The target is an ESAT-6-like protein from Paenibacillus, possibly a single domain of it. Its binding site is a helical surface of mixed polar and nonpolar character, and the binder is a 126-residue nanobody.

Target sequence: MSGRIEVSPEELRRAAADIRSGSDYGGELVARMSQIIETLNAEWEGVSQQRFRTEAEETKAQLVNFIQMMNSMEQELMSIAARFAEADGQ

Starting binder: DVQLVESGGGLVQAGGSLRVSCAASGRHFYIYNIGWFRQAPGKEREFVAAIHGLIDSTYYADSVKGRFTISRDSAKNTVYLQMNSLKPEDTAVYYCAASRLQGEDGALLPSNINYWGQGTQVTVSS

In silico complex, binder last:
């Protein structure tokens, strides 16, 4: 019964900032994957190389979707923090 | 932070073509849609076109489909808007805009824009 947890606007903003840092890094990773895929497309021929490119593009699409969900979560946490700050008169 | 610098605006005759450019700089600009809004005198800013930062998906307002093409040169971190078959109603200040990538279409609304450029004037004479 003890241990009620209260979350401050500042704590929510910190969690959002951590998620943002993660999605920023993820975006840079996807950008590097794209450069590597383009380089390999210029140098590769053959069926096994084409299969790798297809699988790499599918993986990239999944990472992009995940990154976008992280950014949506960041934005939601910032919105919640703003509502809590309004209620506190801060 | 992302910085956006437009260039290439000018005066062109109806039916003509013009290309405007938006040079993006700063950290993590890949994680943004980069696109264009425009504002004619006395009107609200309206969406024109955008390109996804991480894949080559593009989006266009109905009023410009088939006439305008957005593209990106990743090596130069520059987004282009090629405007063909220009009409007098295309006259406006064109603003480059960046909106953080999200899973919803709302990222293309003016209220969801994180960074704006200074604008470049495009004037189409009859």
């Amino acid at each position: 019964m003890s241990g009620r947890i209260e979350v401050s606007p500042e704590e929510l903003r910190r969690a959002a900032a951590d998620i943002r840092s993660g999605s920023d890094y993820g975006g840079e990773l996807v950008a590097r994957m794209s450069q590597i895929i383009e380089t390999l497309n210029a140098e590769w021929e053959g069926v096994s190389q084409q299969r790798f490119r297809t699988e790499a593009e599918e993986t990239k699409a999944q990472l992009v979707n995940f990154i976008q969900m992280m950014n949506s979560m960041e934005q939601e946490l910032m919105s919640i923090a703003a509502r809590f700050a309004e209620a506190d008169g801060q | 932070d992302v910085q956006l610098v437009e260039s290439g605006g000018g005066l062109v005759q109806a039916g003509g073509s013009l290309r405007v450019s938006c040079a993006a700089s700063g950290r993590h600009f890949y994680i943004y849609n980069i696109g264009w809004f425009r504002q004619a005198p006395g009107k609200e800013r309206e969406f024109v076109a955008a390109i996804h930062g991480l894949i080559d998906s593009t989006y266009y307002a109905d009023s410009v489909k088939g006439r305008f093409t957005i593209s990106r040169d990743s090596a130069k971190n520059t987004v282009y808007l090629q405007m063909n078959s220009l009409k007098p109603e295309d006259t406006a200040v064109y603003y480059c805009a960046a909106s953080r990538l999200q899973g919803e279409d709302g990222a293309l609304l003016p209220s969801n824009i994180n960074y704006w450029g200074q604008g470049t004037q495009v004037t189409v004479s009859s």

All structures and binding outcomes here are predicted, not measured. Numbering is sequential along each chain and follows no antibody scheme. Each mutant is compared with the incumbent, the best design so far, which is initially the starting binder.

## Mutant 1: position 54

Carrying arginine in place of Leu54, the binder is predicted to bind far worse than the incumbent. This CDR2 leucine rests against the target's Gly27, Val30 and Val64, whereas the mutant cannot be placed reliably. A long, charged side chain probably fits that nonpolar patch poorly.

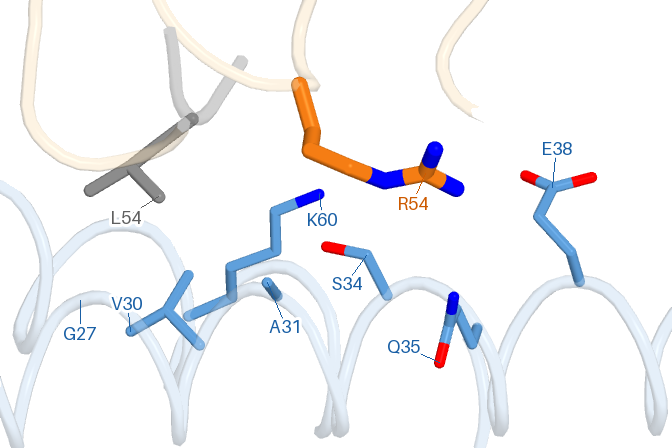
Arginine (orange) in place of Leu54 (gray), overlaid on the incumbent's pose, with target residues including Gly27, Val30 and Lys60 in blue. Each close-up shows one of several predicted models, with close polar atoms joined by dashes; the discussion ignores those that don't recur across predictions.

## Mutant 2: position 100

The prediction for lysine in place of Arg100 is strongly unfavorable. In CDR3, the arginine forms salt bridges with target Asp24 and Glu74, hydrogen-bonds to Ser23 and Asn71, and lies against Asn71 and the like-charged Arg20. Lysine keeps the charge but yields no dependable complex, suggesting that arginine's broad, hydrogen-bonding guanidinium group matters.

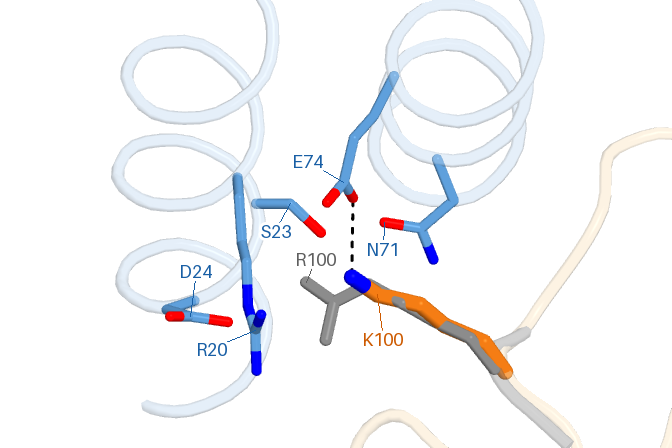
Lysine in place of Arg100, beside target Arg20, Ser23, Asp24, Asn71 and Glu74.

## Mutant 3: position 54

According to the prediction, the mutant with methionine in place of Leu54 binds worse than the incumbent. Methionine still touches target Val30 and Val64, and trades Gly27 for Ile67. Elsewhere, binder His28 gains packing with target Glu28, and binder Arg100 a hydrogen bond to the target's Arg20 backbone. These additions apparently do not make up for losing leucine's branched shape.

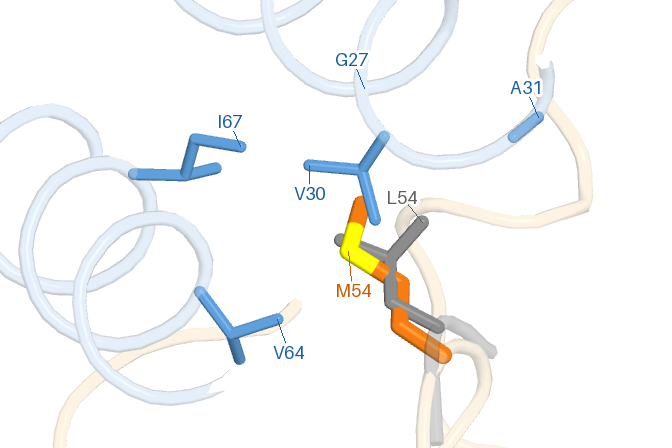
Methionine in place of Leu54, near target Gly27, Val30, Val64 and Ile67.

## Mutant 4: position 102

The expected effect on affinity of phenylalanine in place of Gln102 is severely detrimental. This CDR3 position leaves target Asn71 for Gln68, where it packs and forms a backbone hydrogen bond. Binder His52 loses its hydrogen bond to that glutamine, and binder Ile31 loses contact with target Ser23. The backbone bond to target Asn71 passes from binder Leu101 to Arg100. Despite new packing by binder Leu54 and Leu101, the ring seems to unsettle all three loops.

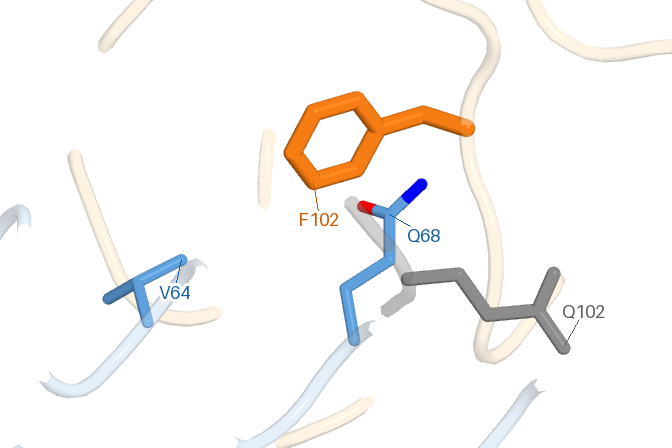
Phenylalanine in place of Gln102, near target Val64 and Gln68, with the incumbent overlaid on the new pose.

## Mutant 5: position 54

With phenylalanine in place of Leu54, modelled binding is far weaker than the incumbent's. The ring keeps leucine's contacts with target Gly27, Val30 and Val64 and adds Ala31, while a backbone hydrogen bond forms to target Lys60. The contacts alone do not explain the loss.

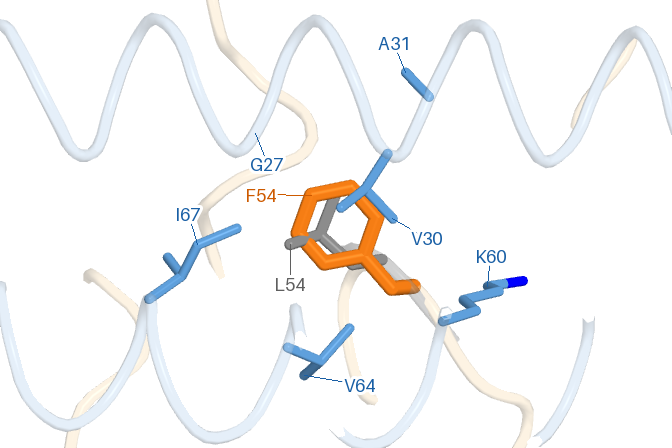
Phenylalanine in place of Leu54, among target Gly27, Val30, Ala31, Lys60 and Val64.

## Mutant 6: position 103

The prediction for glutamate in place of Gly103 is essentially neutral. The CDR3 glycine only grazes target Gln68 and Ser72. Glutamate lies against both and Met69, with a backbone hydrogen bond to Ser72, but binder Gln102 loses contact with target Asn71. The changes may cancel, and the edit is not kept.

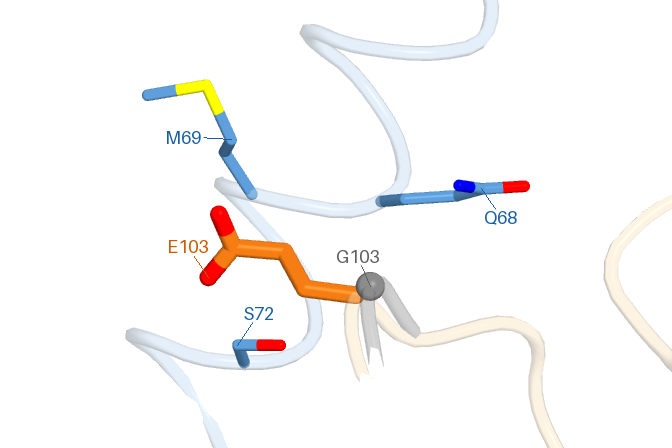
Glutamate in place of Gly103, beside target Gln68, Met69 and Ser72.

## Mutant 7: position 101

As predicted, binding with methionine in place of Leu101 is far worse than the incumbent's. This CDR3 leucine makes a backbone hydrogen bond to target Asn71, and the mutant has no convincing bound arrangement. Methionine could make the same bond, so that contact leaves the result unexplained.

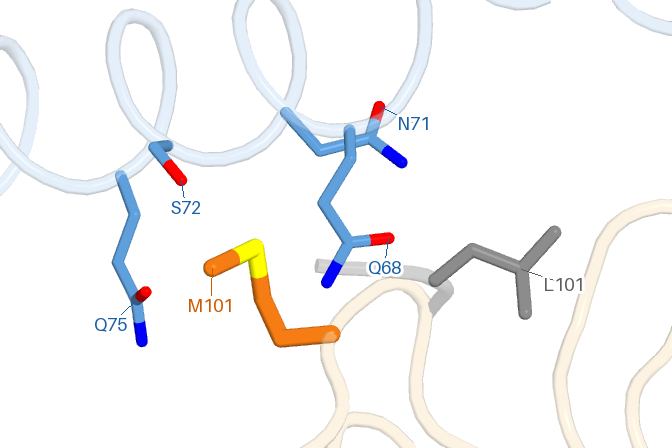
Methionine in place of Leu101, near target Gln68, Asn71, Ser72 and Gln75.

## Mutant 8: position 28

Little effect on affinity is expected from tyrosine in place of His28. The CDR1 histidine touches target Asp24 and hydrogen-bonds to Glu28, while tyrosine leans on both without that bond. Added packing may offset the lost polar contact. The incumbent keeps histidine.

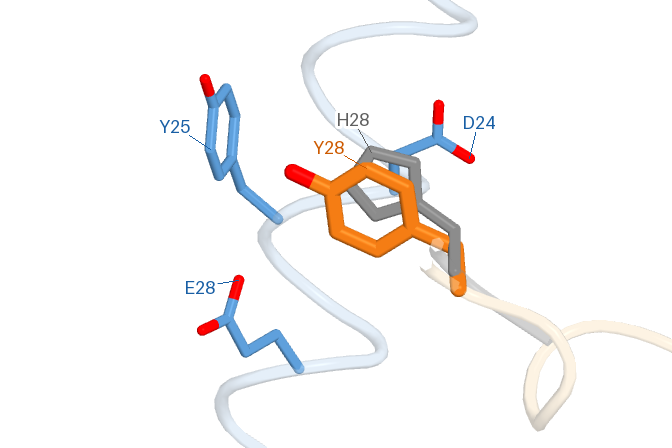
Tyrosine in place of His28, beside target Asp24, Tyr25 and Glu28.

## Mutant 9: position 31

Carrying alanine in place of Ile31, the binder is predicted to bind worse than the incumbent. The CDR1 isoleucine sits against target Ser23 and Ile67, whereas alanine only brushes Asp24 and Asn71. Although binder Gln102 gains a hydrogen bond to target Gln75, a methyl group is probably too short to fill the vacated space.

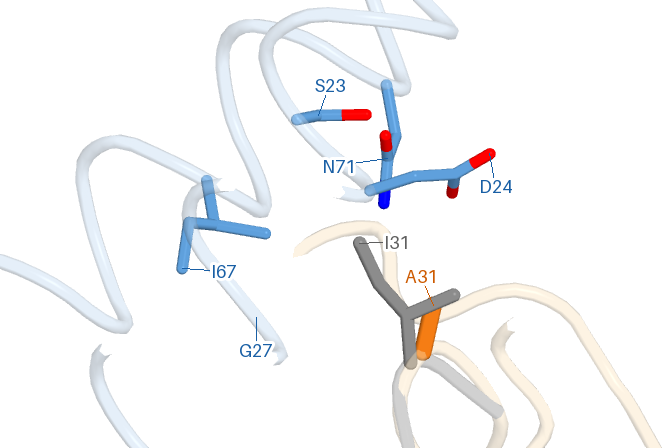
Alanine in place of Ile31, facing target Ser23, Asp24, Ile67 and Asn71.

## Mutant 10: position 54

The computed effect of isoleucine in place of Leu54 is highly unfavorable. Leucine's fit against target Gly27, Val30 and Val64 gives way to an uncertain placement of the binder. Because the two residues are nonpolar isomers, the likely cause is shape: isoleucine branches closer to the backbone.

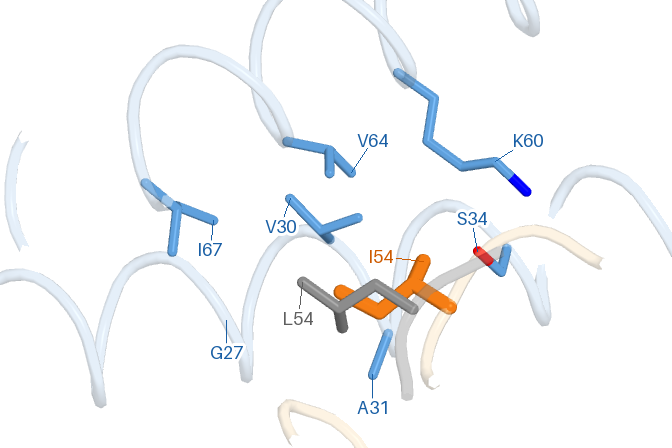
Isoleucine in place of Leu54, near target Gly27, Val30, Val64 and Ile67.

## Mutant 11: position 55

According to the prediction, the mutant with methionine in place of Ile55 binds better than the incumbent. The CDR2 isoleucine scarcely reaches target Lys60 and Val64, while methionine settles against both and Ala61. Its longer, flexible chain plausibly suits this surface, which includes the hydrocarbon stem of lysine. Binder Leu54 also gains a backbone hydrogen bond to target Lys60, and binder Gln102 a hydrogen bond to target Gln75. This mutant becomes the incumbent.

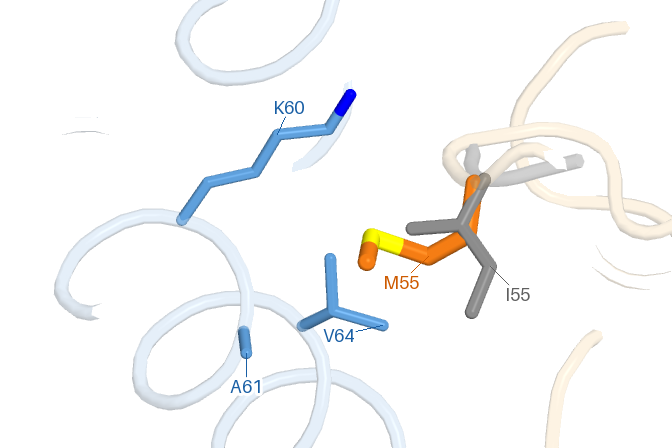
Methionine in place of Ile55, beside target Lys60, Ala61 and Val64.

## Mutant 12: position 100

The expected effect on affinity of tyrosine in place of Arg100 is sharply detrimental. No trustworthy complex emerges. A neutral ring cannot reproduce the salt bridges to target Asp24 and Glu74, and presumably cannot match arginine's hydrogen bonds to target Ser23 and Asn71 either.

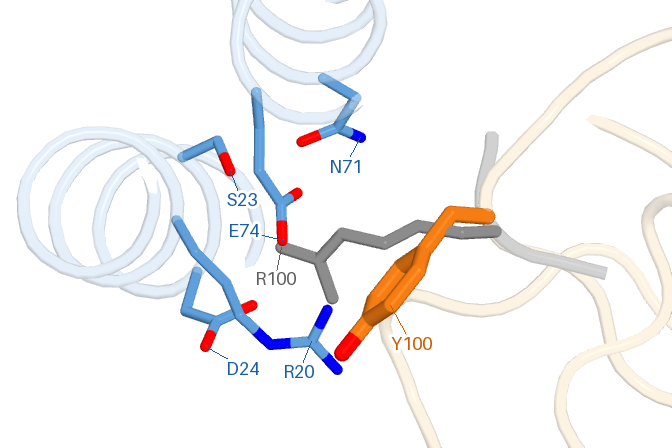
Tyrosine in place of Arg100, overlaid on the incumbent's pose near target Arg20, Ser23, Asp24, Asn71 and Glu74.

## Mutant 13: position 30

With valine in place of Tyr30, the binder is predicted to bind much like the incumbent. The CDR1 tyrosine covers target Gly27, Glu28 and Ala31, and valine retains the latter two. The ring therefore appears dispensable, but the edit is not carried forward.

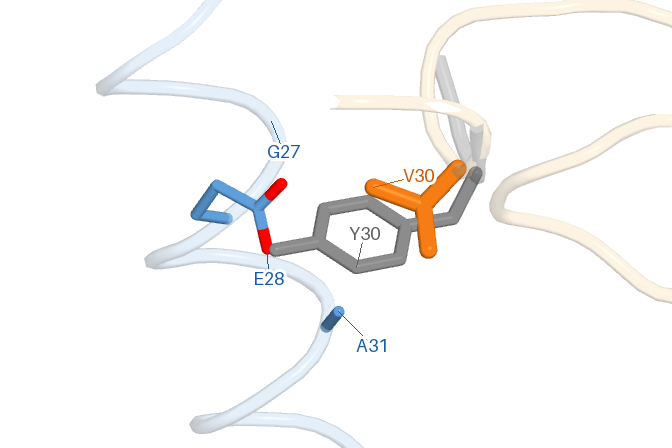
Valine in place of Tyr30, beside target Gly27, Glu28 and Ala31.

## Mutant 14: position 55

The prediction for tryptophan in place of Met55 is unfavorable. Tryptophan meets the same target residues, Lys60, Ala61 and Val64, but binder Tyr30 loses contact with target Gly27 and Glu28. The bulky ring may shift the binder at CDR1's expense. Methionine stays.

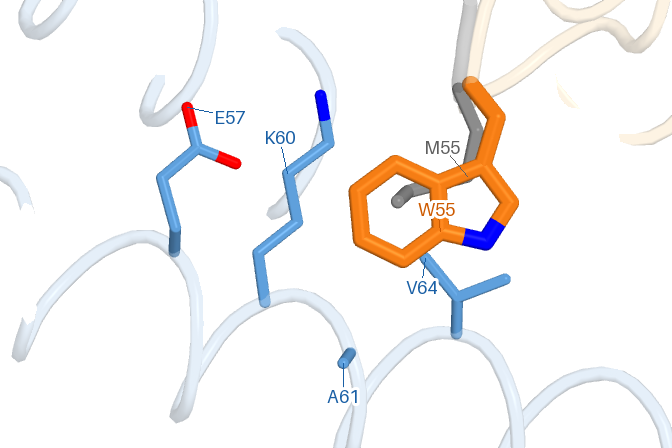
Tryptophan in place of Met55, near target Glu57, Lys60, Ala61 and Val64.

## Mutant 15: position 31

As modelled, the mutant with threonine in place of Ile31 binds worse than the incumbent. It exchanges packing against target Ser23 and Ile67 for a hydrogen bond to Asp24. This short polar side chain seems to reach too little of the site to repay the lost packing.

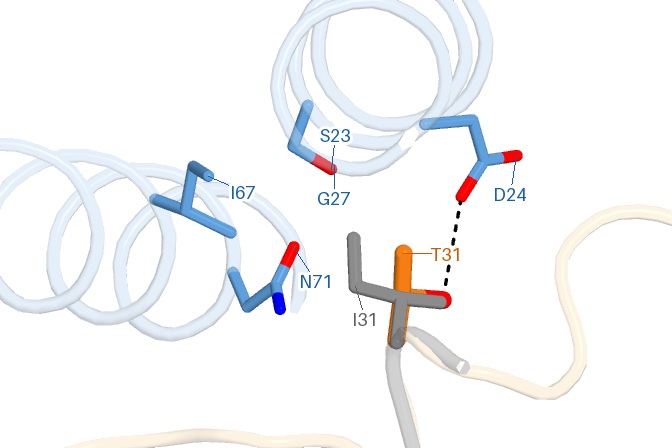
Threonine in place of Ile31, facing target Ser23, Asp24 and Ile67.

## Mutant 16: position 54

A large loss of affinity is expected from tyrosine in place of Leu54. In the current incumbent, leucine contacts target Val30, Ala31 and Val64 and makes a backbone hydrogen bond to Lys60. The mutant finds no well-defined position on the target, perhaps because its rigid ring cannot fit where leucine does.

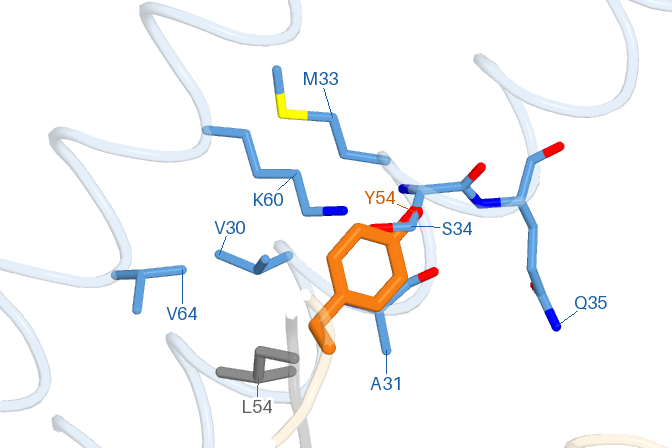
Tyrosine in place of Leu54, overlaid on the incumbent's pose near target Val30, Ala31, Lys60 and Val64.

## Mutant 17: position 54

Carrying valine in place of Leu54, the binder is predicted to bind far worse than the incumbent. Its position on the target is unresolved. Valine is nonpolar but shorter and branched near the backbone, so it probably cannot span target Val30, Ala31 and Val64 as leucine does.

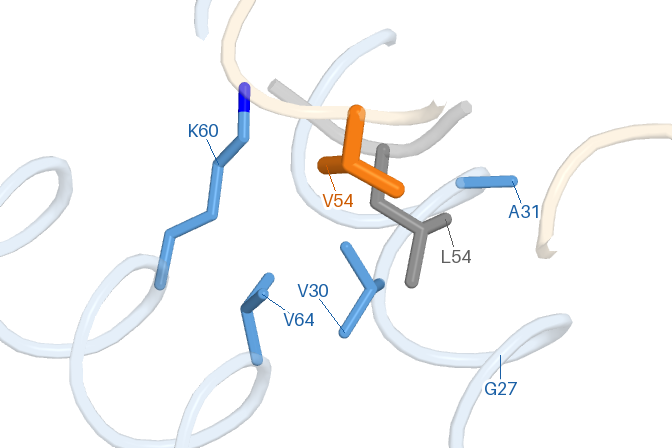
Valine in place of Leu54, near target Val30, Ala31, Lys60 and Val64.

## Mutant 18: position 31

The computed effect of glutamine in place of Ile31 is favorable. Packing against target Ser23 and Ile67 gives way to hydrogen bonds with Asp24, Asn71, and both the side chain and backbone of Ser23. Binder Leu54 picks up target Ile67, while binder Arg100 gives up its hydrogen bond to target Ser23 and its salt bridge to Glu74. Glutamine appears to combine the reach that alanine and threonine lack with an amide suited to these polar partners. The edit is kept.

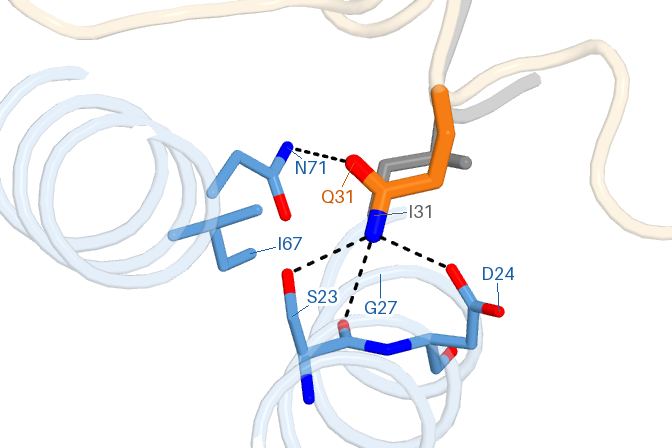
Glutamine in place of Ile31, facing target Ser23, Asp24, Ile67 and Asn71.

## The resulting design

The best design overall carries methionine in place of Ile55 and glutamine in place of Ile31. It is predicted to bind better than the starting binder, with moderate confidence in the modelled interface.

Final binder: DVQLVESGGGLVQAGGSLRVSCAASGRHFYQYNIGWFRQAPGKEREFVAAIHGLMDSTYYADSVKGRFTISRDSAKNTVYLQMNSLKPEDTAVYYCAASRLQGEDGALLPSNINYWGQGTQVTVSS

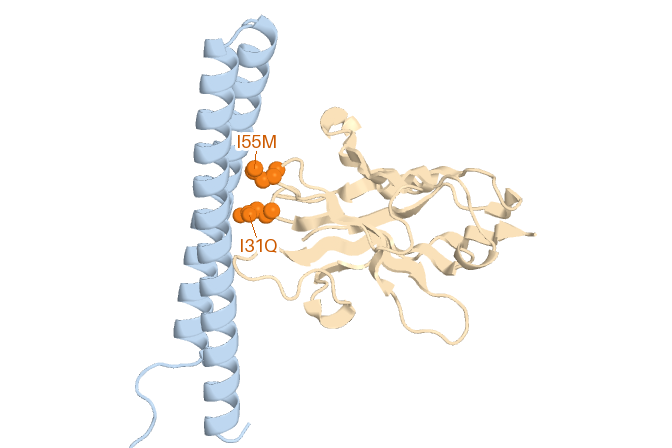
The final complex, with the target pale blue, the binder pale orange, and the binder's Gln31 and Met55 side chains as orange spheres.

## What the target wants

The predictions favor a binder that engages a polar cluster and a nonpolar patch together. At the cluster of target Ser23, Asp24 and Asn71, they prefer long side chains able to make several hydrogen bonds: glutamine at binder position 31 and arginine at 100. They disfavor short residues at 31, and lysine or tyrosine at 100.

At the patch around target Val30, Val64 and Ile67, they favor leucine specifically at binder position 54. Methionine fares worse there, and arginine, isoleucine, valine, phenylalanine and tyrosine far worse. Binder position 55, facing target Lys60, Ala61 and Val64, does better with flexible methionine than with isoleucine or bulky tryptophan.

Binder Tyr32 and His52 hydrogen-bond to target Arg20 and Gln68 respectively, but their importance is untested. Binder positions 28, 30 and 103 each tolerate the one edit tried, without gain. In CDR3, the predictions favor keeping Leu101 and Gln102, and avoiding methionine at the former and phenylalanine at the latter.